Designing a nanobody against RNA polymerase subunit rpabc1

The starting design is a 119-residue nanobody that rests its three binding loops (CDRs) and part of its framework against Dictyostelium discoideum rpabc1, a subunit shared by RNA polymerases I, II and III.

Target: MEDINRLLQIRKTVLQMLSDREYIITAYEQEYPRESFVSRENLTMYCVKKDDPTDSIYVFFPDTPKVGVTQIKKYVDIMKDRQANRAIIVVQQNITPFAKQALAEFSQEKKITLEQFNEAELLVNITHHQLVPKHILLTKEEKLELLTRYKMKESQLPRIQTNDPVARYYGLSRGHVVKIVRPSETAGRYITYRLCV

Starting binder: QVQLQESGGGLVQAGGSLRLSCAASGFTGDIYAMGWYRQAPGKEREFVAAIIGRDYITYADSVKGRFTISRDNAKNTVYLQMNSLKPEDTAVYYCAAIIRVGYLPRLYWGQGTQVTVSS

This is the structural model for those sequences.
Amino acid sequence: MEDINRLLQIRKTVLQMLSDREYIITAYEQEYPRESFVSRENLTMYCVKKDDPTDSIYVFFPDTPKVGVTQIKKYVDIMKDRQANRAIIVVQQNITPFAKQALAEFSQEKKITLEQFNEAELLVNITHHQLVPKHILLTKEEKLELLTRYKMKESQLPRIQTNDPVARYYGLSRGHVVKIVRPSETAGRYITYRLCV
Amino acid sequence: QVQLQESGGGLVQAGGSLRLSCAASGFTGDIYAMGWYRQAPGKEREFVAAIIGRDYITYADSVKGRFTISRDNAKNTVYLQMNSLKPEDTAVYYCAAIIRVGYLPRLYWGQGTQVTVSS
């Protein structure tokens, strides 16, 4: 028996997360009628980036509570068939170390990005906490410009771990640089940068 | 089966204009997005312009202010008005459409139409 209200809340958090990652949220994705619910698999979401519609993301909701290598391969096959480069798998139970290894291997082999979240992590949006500042992922060009401007190597930047909840929220990978904008009483804004590791 | 039919390519002098059309047919679902990509010889295909959902329009920086994308929903057709054309705009222009049949969207490509801008 599925708790539809819980799933719709999780879906709402995912929409906020996708919007914060610069994906376009269409009315179709925004408005999911409760009457349309058939299964978790039918909650599948699809969005494209503002600047390139071929840069797309799927969000899968497996029907099985325990997600293994077979289910992950199914999603990888869908992504290949649909030419998608990124997916989030919203799991009911934490995946095993073996399944985590499969995610990493498929990602490297197929040159795609596979993320997973336990659905419990998505009941609330962690970035709505007052202590979490605005994070902006730099493009490759912006990262190069930053390092050149300050005559720095990336190893000299302060760091954020890939497993940090905020890094996961924004989908940061090793080598990404995030701009962090904080309010400041003296300058109005205070800007720092972190390298994802 | 889904078909994307492009038209309107050709040869034009620098500073000139062309209008590309792409009609989508052979489906019973919703069009999520339609747009244009281009590929010059020896280069990777690059984004030009798209209409996503109802009203979201986006352009590559290299074409902003010169190109205008529009749509006729009754005909499932997207247009690309290309003004102030430059030799650098020379490429095969591909129509792309993302069409939702059921809950799994799919990306479709047209055959391409050649645009050549002479100096």

All structures here are computed models, and the binding outcomes are predicted from them, not measured. Residues are numbered sequentially along each chain, without an antibody scheme.

The binder's Tyr32 in CDR1 lies against target Thr26, Tyr46 and Val48, while Ile52 in CDR2 covers target Ile24, Val48 and Pro53. Framework Tyr37 and Phe47 meet the target loop around Pro53. In CDR3, Tyr103 rests on target Glu41, Asn42 and Thr44, Pro105 sits on target Tyr46 and Tyr58, and Arg106 forms a salt bridge with Asp81 on a target helix. Each mutant is compared with the parent sequence, the best design so far.

Does arginine in place of Tyr103 make a stronger binder, a weaker binder or no change?

Prediction: A stronger binder, so Arg103 enters the parent sequence. The ring's packing gives way to a hydrogen bond with the backbone of target Glu41. A flexible side chain may suit this polar patch better than an aromatic ring.

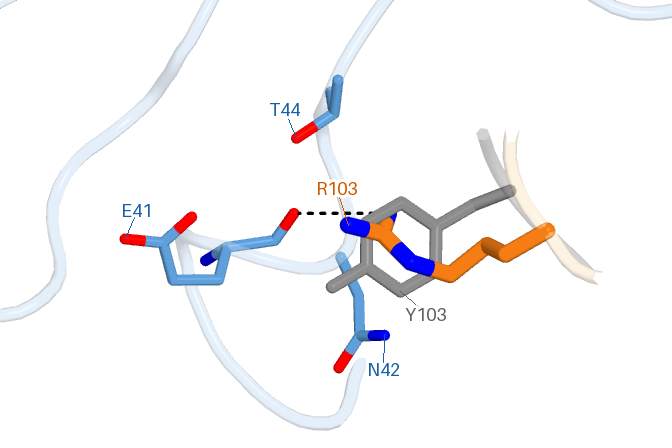
Arginine (orange) in place of Tyr103 (gray), with target Glu41, Asn42 and Thr44 (blue). Here and below, any dashes link polar atoms that lie close in one sampled model; the discussion ignores those that don't recur across predictions.

Where does the mutant with aspartate in place of Gly53 and tyrosine in place of Arg103 land relative to the parent sequence?

Prediction: Below it. Glycine only grazes target Thr26, whereas aspartate presses against it and hydrogen-bonds to the neighboring Ala27 backbone. Tyr103 bonds to target Glu41, but binder Tyr37 and Thr58 lose hydrogen bonds to the target's Pro53 loop, perhaps outweighing these gains.

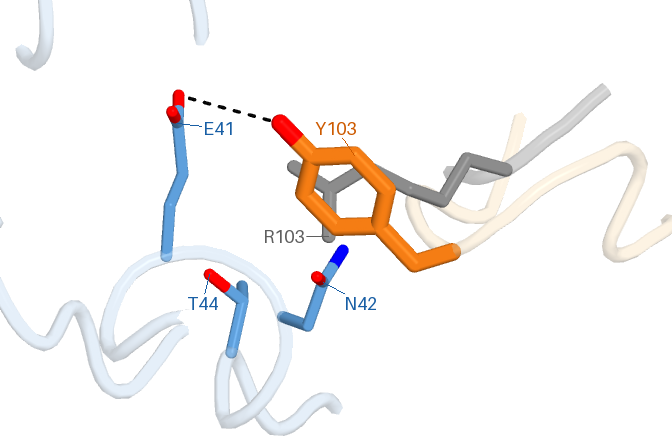
Tyrosine in place of Arg103, with target Glu41, Asn42 and Thr44.

How do tyrosine in place of Ala50 and valine in place of Arg103 change affinity?

Prediction: They probably lower it greatly. Val103 trades the hydrogen bond for contact with target Thr44. Tyr50 in CDR2 touches target Pro53 as alanine does, but binder Phe47 and Ile52 lose that proline, suggesting that the ring crowds out its neighbors.

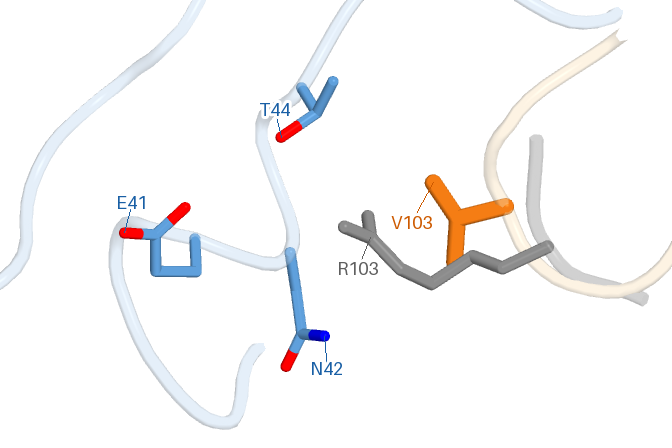
Valine in place of Arg103, with target Glu41, Asn42 and Thr44.

Is the mutant with leucine in place of Arg103 and lysine in place of Arg106 an improvement on the parent sequence?

Prediction: No, roughly equal, and neither replacement is kept. Leu103 only brushes target Tyr28 and Asn42. Lys106 loses the hydrogen bond to target Asp81's backbone but retains the salt bridge and packing, so either positive side chain seems workable.

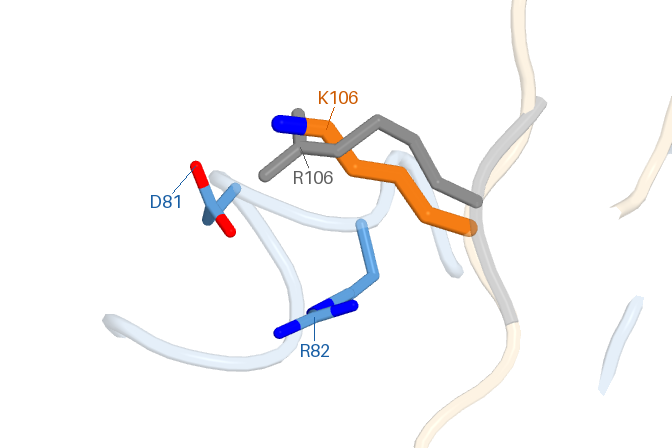
Lysine in place of Arg106, with target Asp81 and Arg82.

Is the mutant with tyrosine in place of Arg54 and methionine in place of Leu104 expected to keep, gain or lose binding?

Prediction: Likely to keep it, and the parent sequence stands. Position 54 in CDR2 makes no lasting contact either way. Met104 packs against target Ile78 instead of Tyr58 and Arg82, preserving its backbone bond to Arg82. Binder Arg103 loses its hydrogen bond, which therefore looks dispensable.

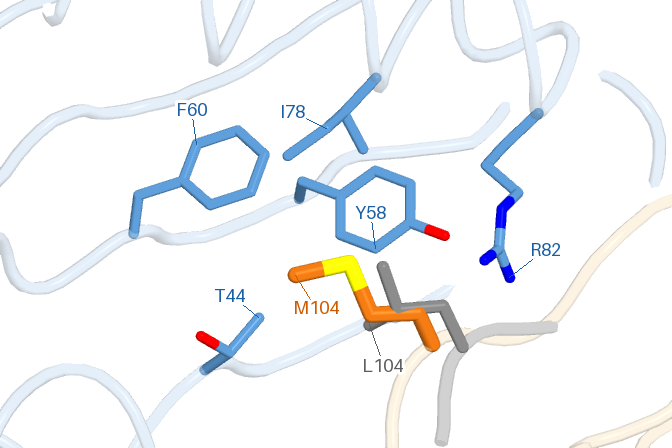
Methionine in place of Leu104, with target Tyr58, Ile78 and Arg82.

Do lysine in place of Ile52 and serine in place of Arg103 make a stronger binder, a weaker binder or no change?

Prediction: A much weaker binder. The mutant cannot be placed reliably, so its contacts are unknown. Burying a charge where isoleucine meets target Ile24, Val48 and Pro53 is a plausible cause, though serine may contribute.

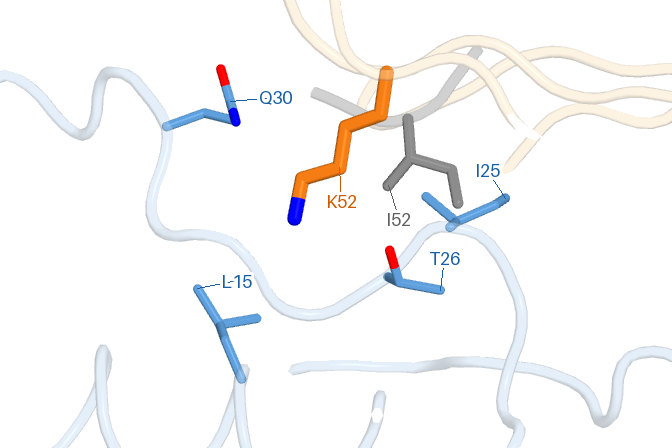
Lysine in place of Ile52, with the old binder laid onto the new pose beside target Leu15, Ile25, Thr26 and Gln30.

Where does the mutant with isoleucine in place of Val101 and tyrosine in place of Arg103 land against the parent sequence?

Prediction: Slightly below it. Neither residue at CDR3 position 101 steadily touches the target. Tyr103 rests on target Thr44 without arginine's hydrogen bond, and binder Tyr37 and Thr58 also lose bonds, which may explain the dip.

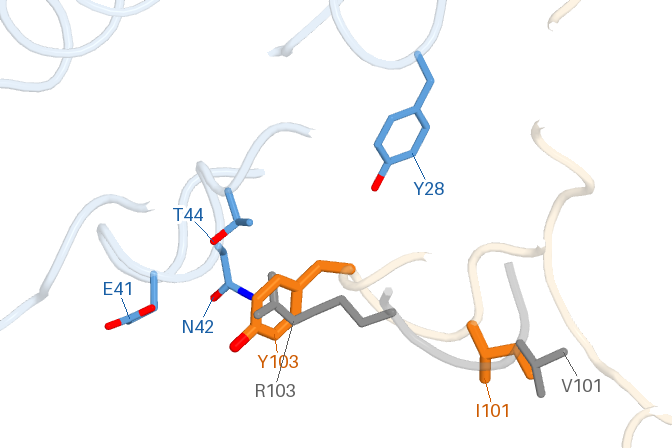
Isoleucine in place of Val101 and tyrosine in place of Arg103, with target Tyr28, Glu41, Asn42 and Thr44.

How do proline in place of Val101 and tyrosine in place of Arg103 change affinity?

Prediction: They probably lower it slightly. Position 101 stays disengaged, while Tyr103 lies against target Asn42 and Thr44. Binder Tyr37, Leu104 and Arg106 lose hydrogen bonds. The result fits the earlier preference for arginine over tyrosine, leaving proline's share uncertain.

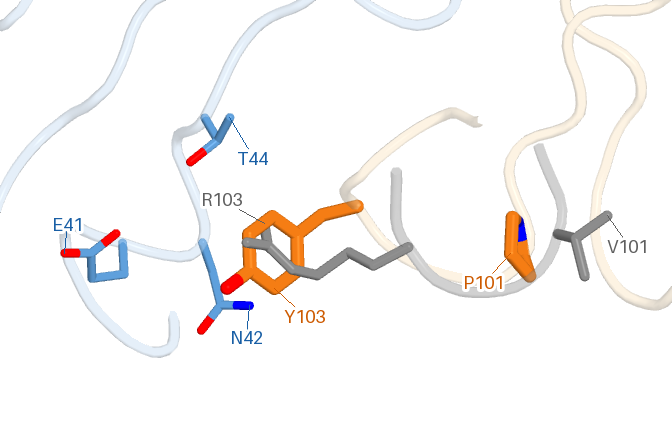
Proline in place of Val101 and tyrosine in place of Arg103, with target Glu41, Asn42 and Thr44.

Do glycine in place of Leu104 and proline in place of Arg106 improve on the parent sequence?

Prediction: No, a large step backward, with no dependable binding orientation. Glycine lacks the side chain that lies against target Tyr58 and Arg82, and proline has no charge for target Asp81, so CDR3 plausibly loses its hold on the helix.

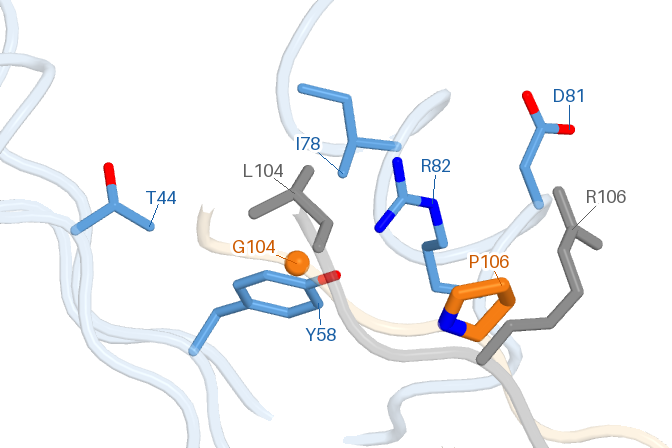
Glycine in place of Leu104 and proline in place of Arg106, with target Tyr58, Asp81 and Arg82.

With only proline in place of Arg106, is the mutant expected to keep, gain or lose binding?

Prediction: Likely to lose a great deal, so this replacement is damaging by itself. Proline touches target Arg82 but gives up the salt bridge and hydrogen bond to Asp81. Binder Pro105 also loses its backbone bond to target Tyr58, suggesting that both charge and loop shape matter.

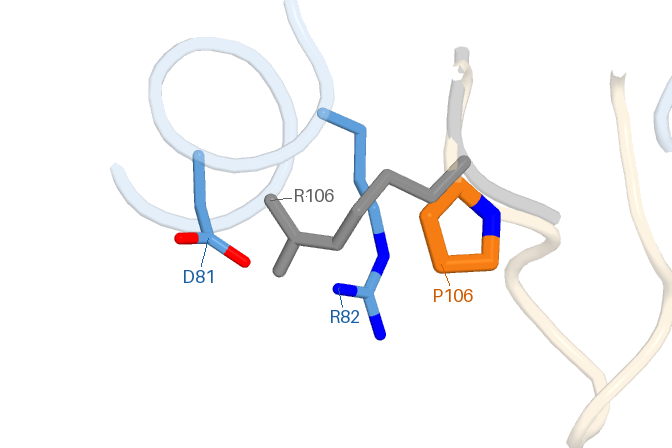
Proline in place of Arg106, with target Asp81 and Arg82.

Do valine in place of Ile52 and lysine in place of Arg106 make a stronger binder, a weaker binder or no change?

Prediction: A stronger binder, and both join Arg103 in the parent sequence. Valine covers the same nonpolar patch with less bulk. Lysine keeps the salt bridge to target Asp81 without arginine's close approach to the like-charged target Arg82. Better fit or less repulsion could help, but their effects are not separated.

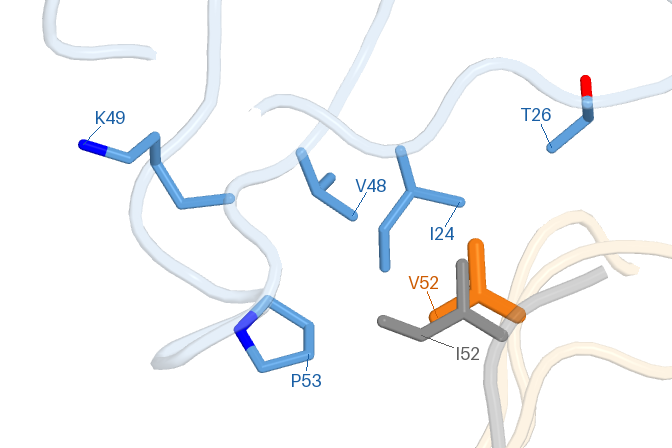
Valine in place of Ile52, with target Ile24, Val48 and Pro53.

Where does the mutant with tyrosine in place of Val52 and asparagine in place of Leu104 land relative to the parent sequence?

Prediction: Far below it, without a trustworthy model of the complex. Tyrosine may be too large for valine's patch, and polar asparagine may substitute poorly for leucine against target Tyr58 and Ile78.

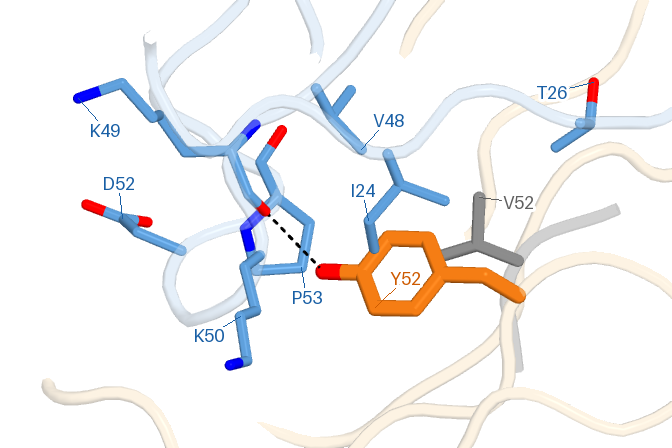
Tyrosine in place of Val52, with target Ile24, Val48 and Pro53.

How do asparagine in place of Asp30 and proline in place of Gly102 change affinity?

Prediction: They probably raise it, and both are carried forward. Neither position holds a target contact before or after, but binder Arg100 gains a salt bridge to target Glu29, and Val101 a backbone hydrogen bond to target Arg82. Proline may stiffen CDR3, or removing a negative charge from CDR1 may suit the target's acidic residues.

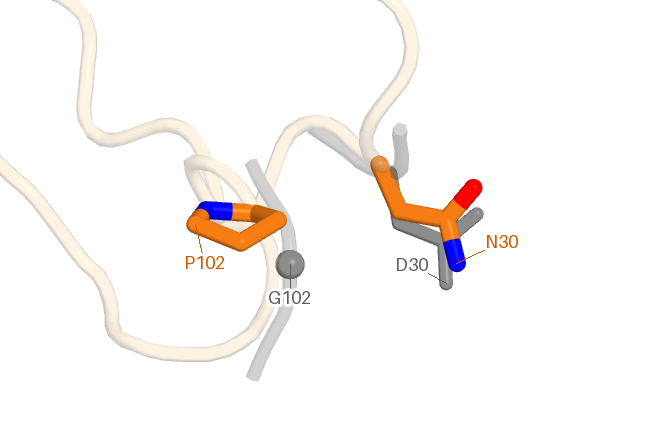
Asparagine in place of Asp30 and proline in place of Gly102, with no target residue near enough to draw.

Is glutamine in place of Pro105 an improvement on the parent sequence?

Prediction: No, a step backward. Glutamine keeps contact with target Tyr46 and the backbone bond to target Tyr58, but no longer packs against the latter. Binder Arg100 also loses its salt bridge. Proline's ring probably both fits these tyrosines and shapes the loop.

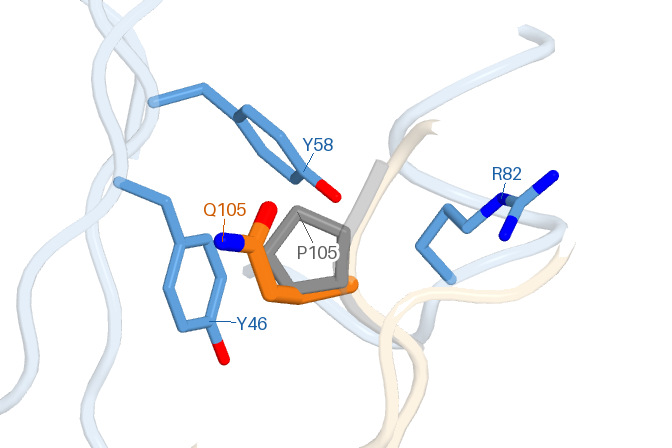
Glutamine in place of Pro105, with target Tyr46, Tyr58 and Arg82.

Is the mutant with tryptophan in place of Thr58 and glutamine in place of Leu107 expected to keep, gain or lose binding?

Prediction: Likely to lose much of it. Trp58 in CDR2 keeps the bond to target Lys50's backbone and adds packing, but the binder shifts and its Tyr37 loses its hydrogen bonds. In CDR3, Leu107 lies against target Thr54 and Gln83 and bonds through its backbone to Arg82 and Gln83, whereas glutamine merely skims Arg82. Either replacement could drive the shift.

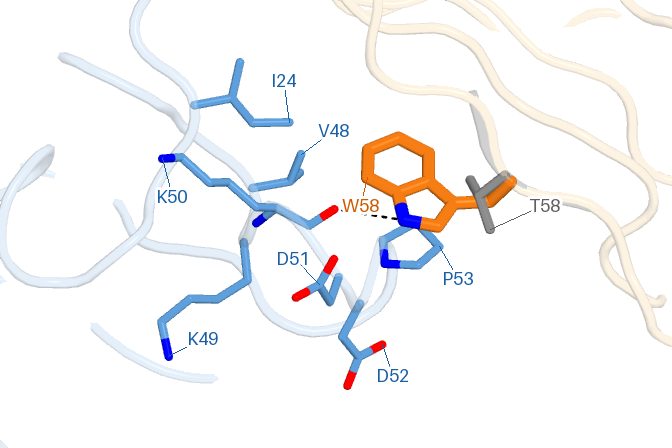
Tryptophan in place of Thr58, with the old binder laid onto the new pose beside target Ile24, Lys50 and Pro53.

Do tyrosine in place of Leu104 and alanine in place of Leu107 make a stronger binder, a weaker binder or no change?

Prediction: A much weaker binder. Tyr104 retains leucine's contacts and adds target Ile78, while Ala107 loses touch with the target. Suspicion again falls on removing Leu107, although tyrosine's bulk may also disturb the fit.

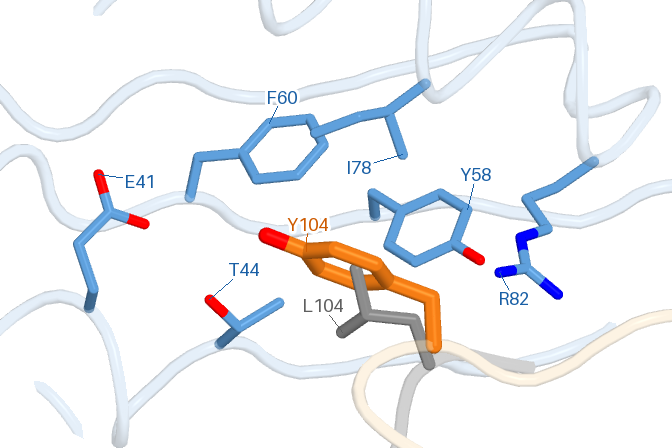
Tyrosine in place of Leu104, with target Thr44, Tyr58, Ile78 and Arg82.

Where does the mutant with glutamate in place of Tyr56 and tryptophan in place of Arg103 land against the parent sequence?

Prediction: Slightly below it. Position 56 in CDR2 still touches target Ile24, though a charge may suit that nonpolar neighbor less. Arg103 by now only grazes target Asn42, and tryptophan finds no stable partner.

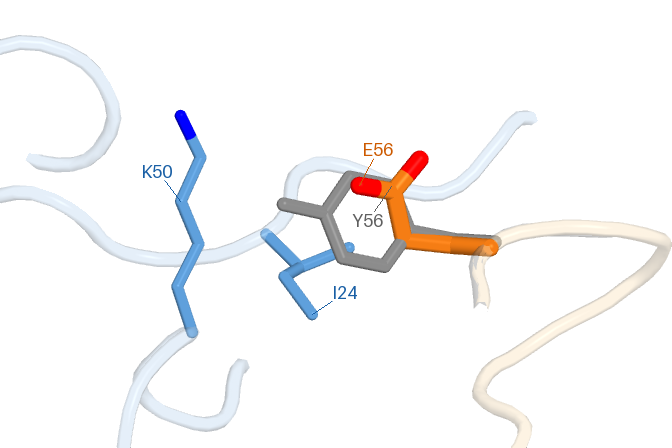
Glutamate in place of Tyr56, with target Ile24 and Lys50.

How does tyrosine in place of Val101 change affinity?

Prediction: It probably lowers it. The backbone bond to target Arg82 survives, but the ring adds no contact. Binder Leu104 and Lys106 lose packing against target Thr44 and Asp81, respectively, suggesting that the bulk unsettles CDR3.

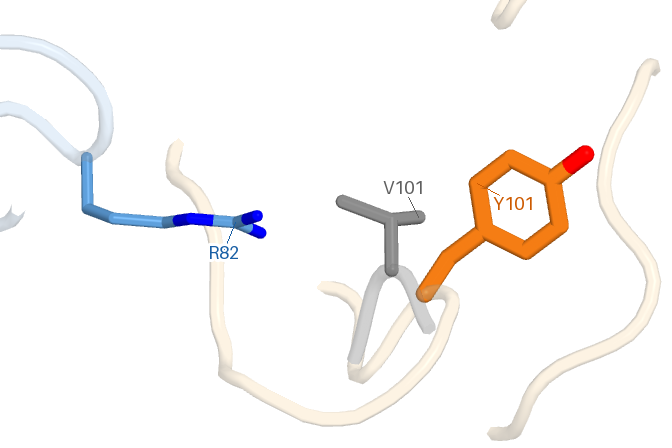
Tyrosine in place of Val101, with target Arg82.

The best design carries Asn30, Val52, Pro102, Arg103 and Lys106. It is predicted to bind far better than the start, with a confidently modeled interface.

Final binder: QVQLQESGGGLVQAGGSLRLSCAASGFTGNIYAMGWYRQAPGKEREFVAAIVGRDYITYADSVKGRFTISRDNAKNTVYLQMNSLKPEDTAVYYCAAIIRVPRLPKLYWGQGTQVTVSS

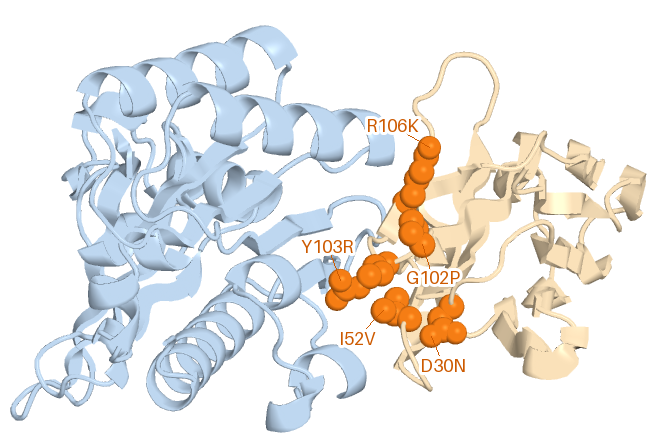
The whole final complex, with the target pale blue, the binder pale orange and side chains that differ from the start as orange spheres.

The predictions favor a CDR3 fitted against the target's Tyr46, Tyr58 and the helix bearing Asp81 and Arg82. On the binder, that means leucine or methionine at 104, proline at 105, a positive charge at 106 and probably leucine at 107. Asn30 and Pro102 help as a pair, apparently indirectly. Position 103 is more tolerant, though arginine is preferred to tyrosine.

They also favor a compact nonpolar residue at binder position 52, against target Ile24, Val48 and Pro53. Binder Tyr32, Tyr37, Phe47 and Trp109 supply further contacts, although their replacements are untested.

The clearest things to avoid in the binder are proline at 106, glutamine at 105 and tyrosine at 101. Paired replacements also argue against large rings at 50, 52 or 58, a charge at 52, and small or polar residues at 104 or 107. In these models, added local contact is seldom worth disturbing the contacts around it.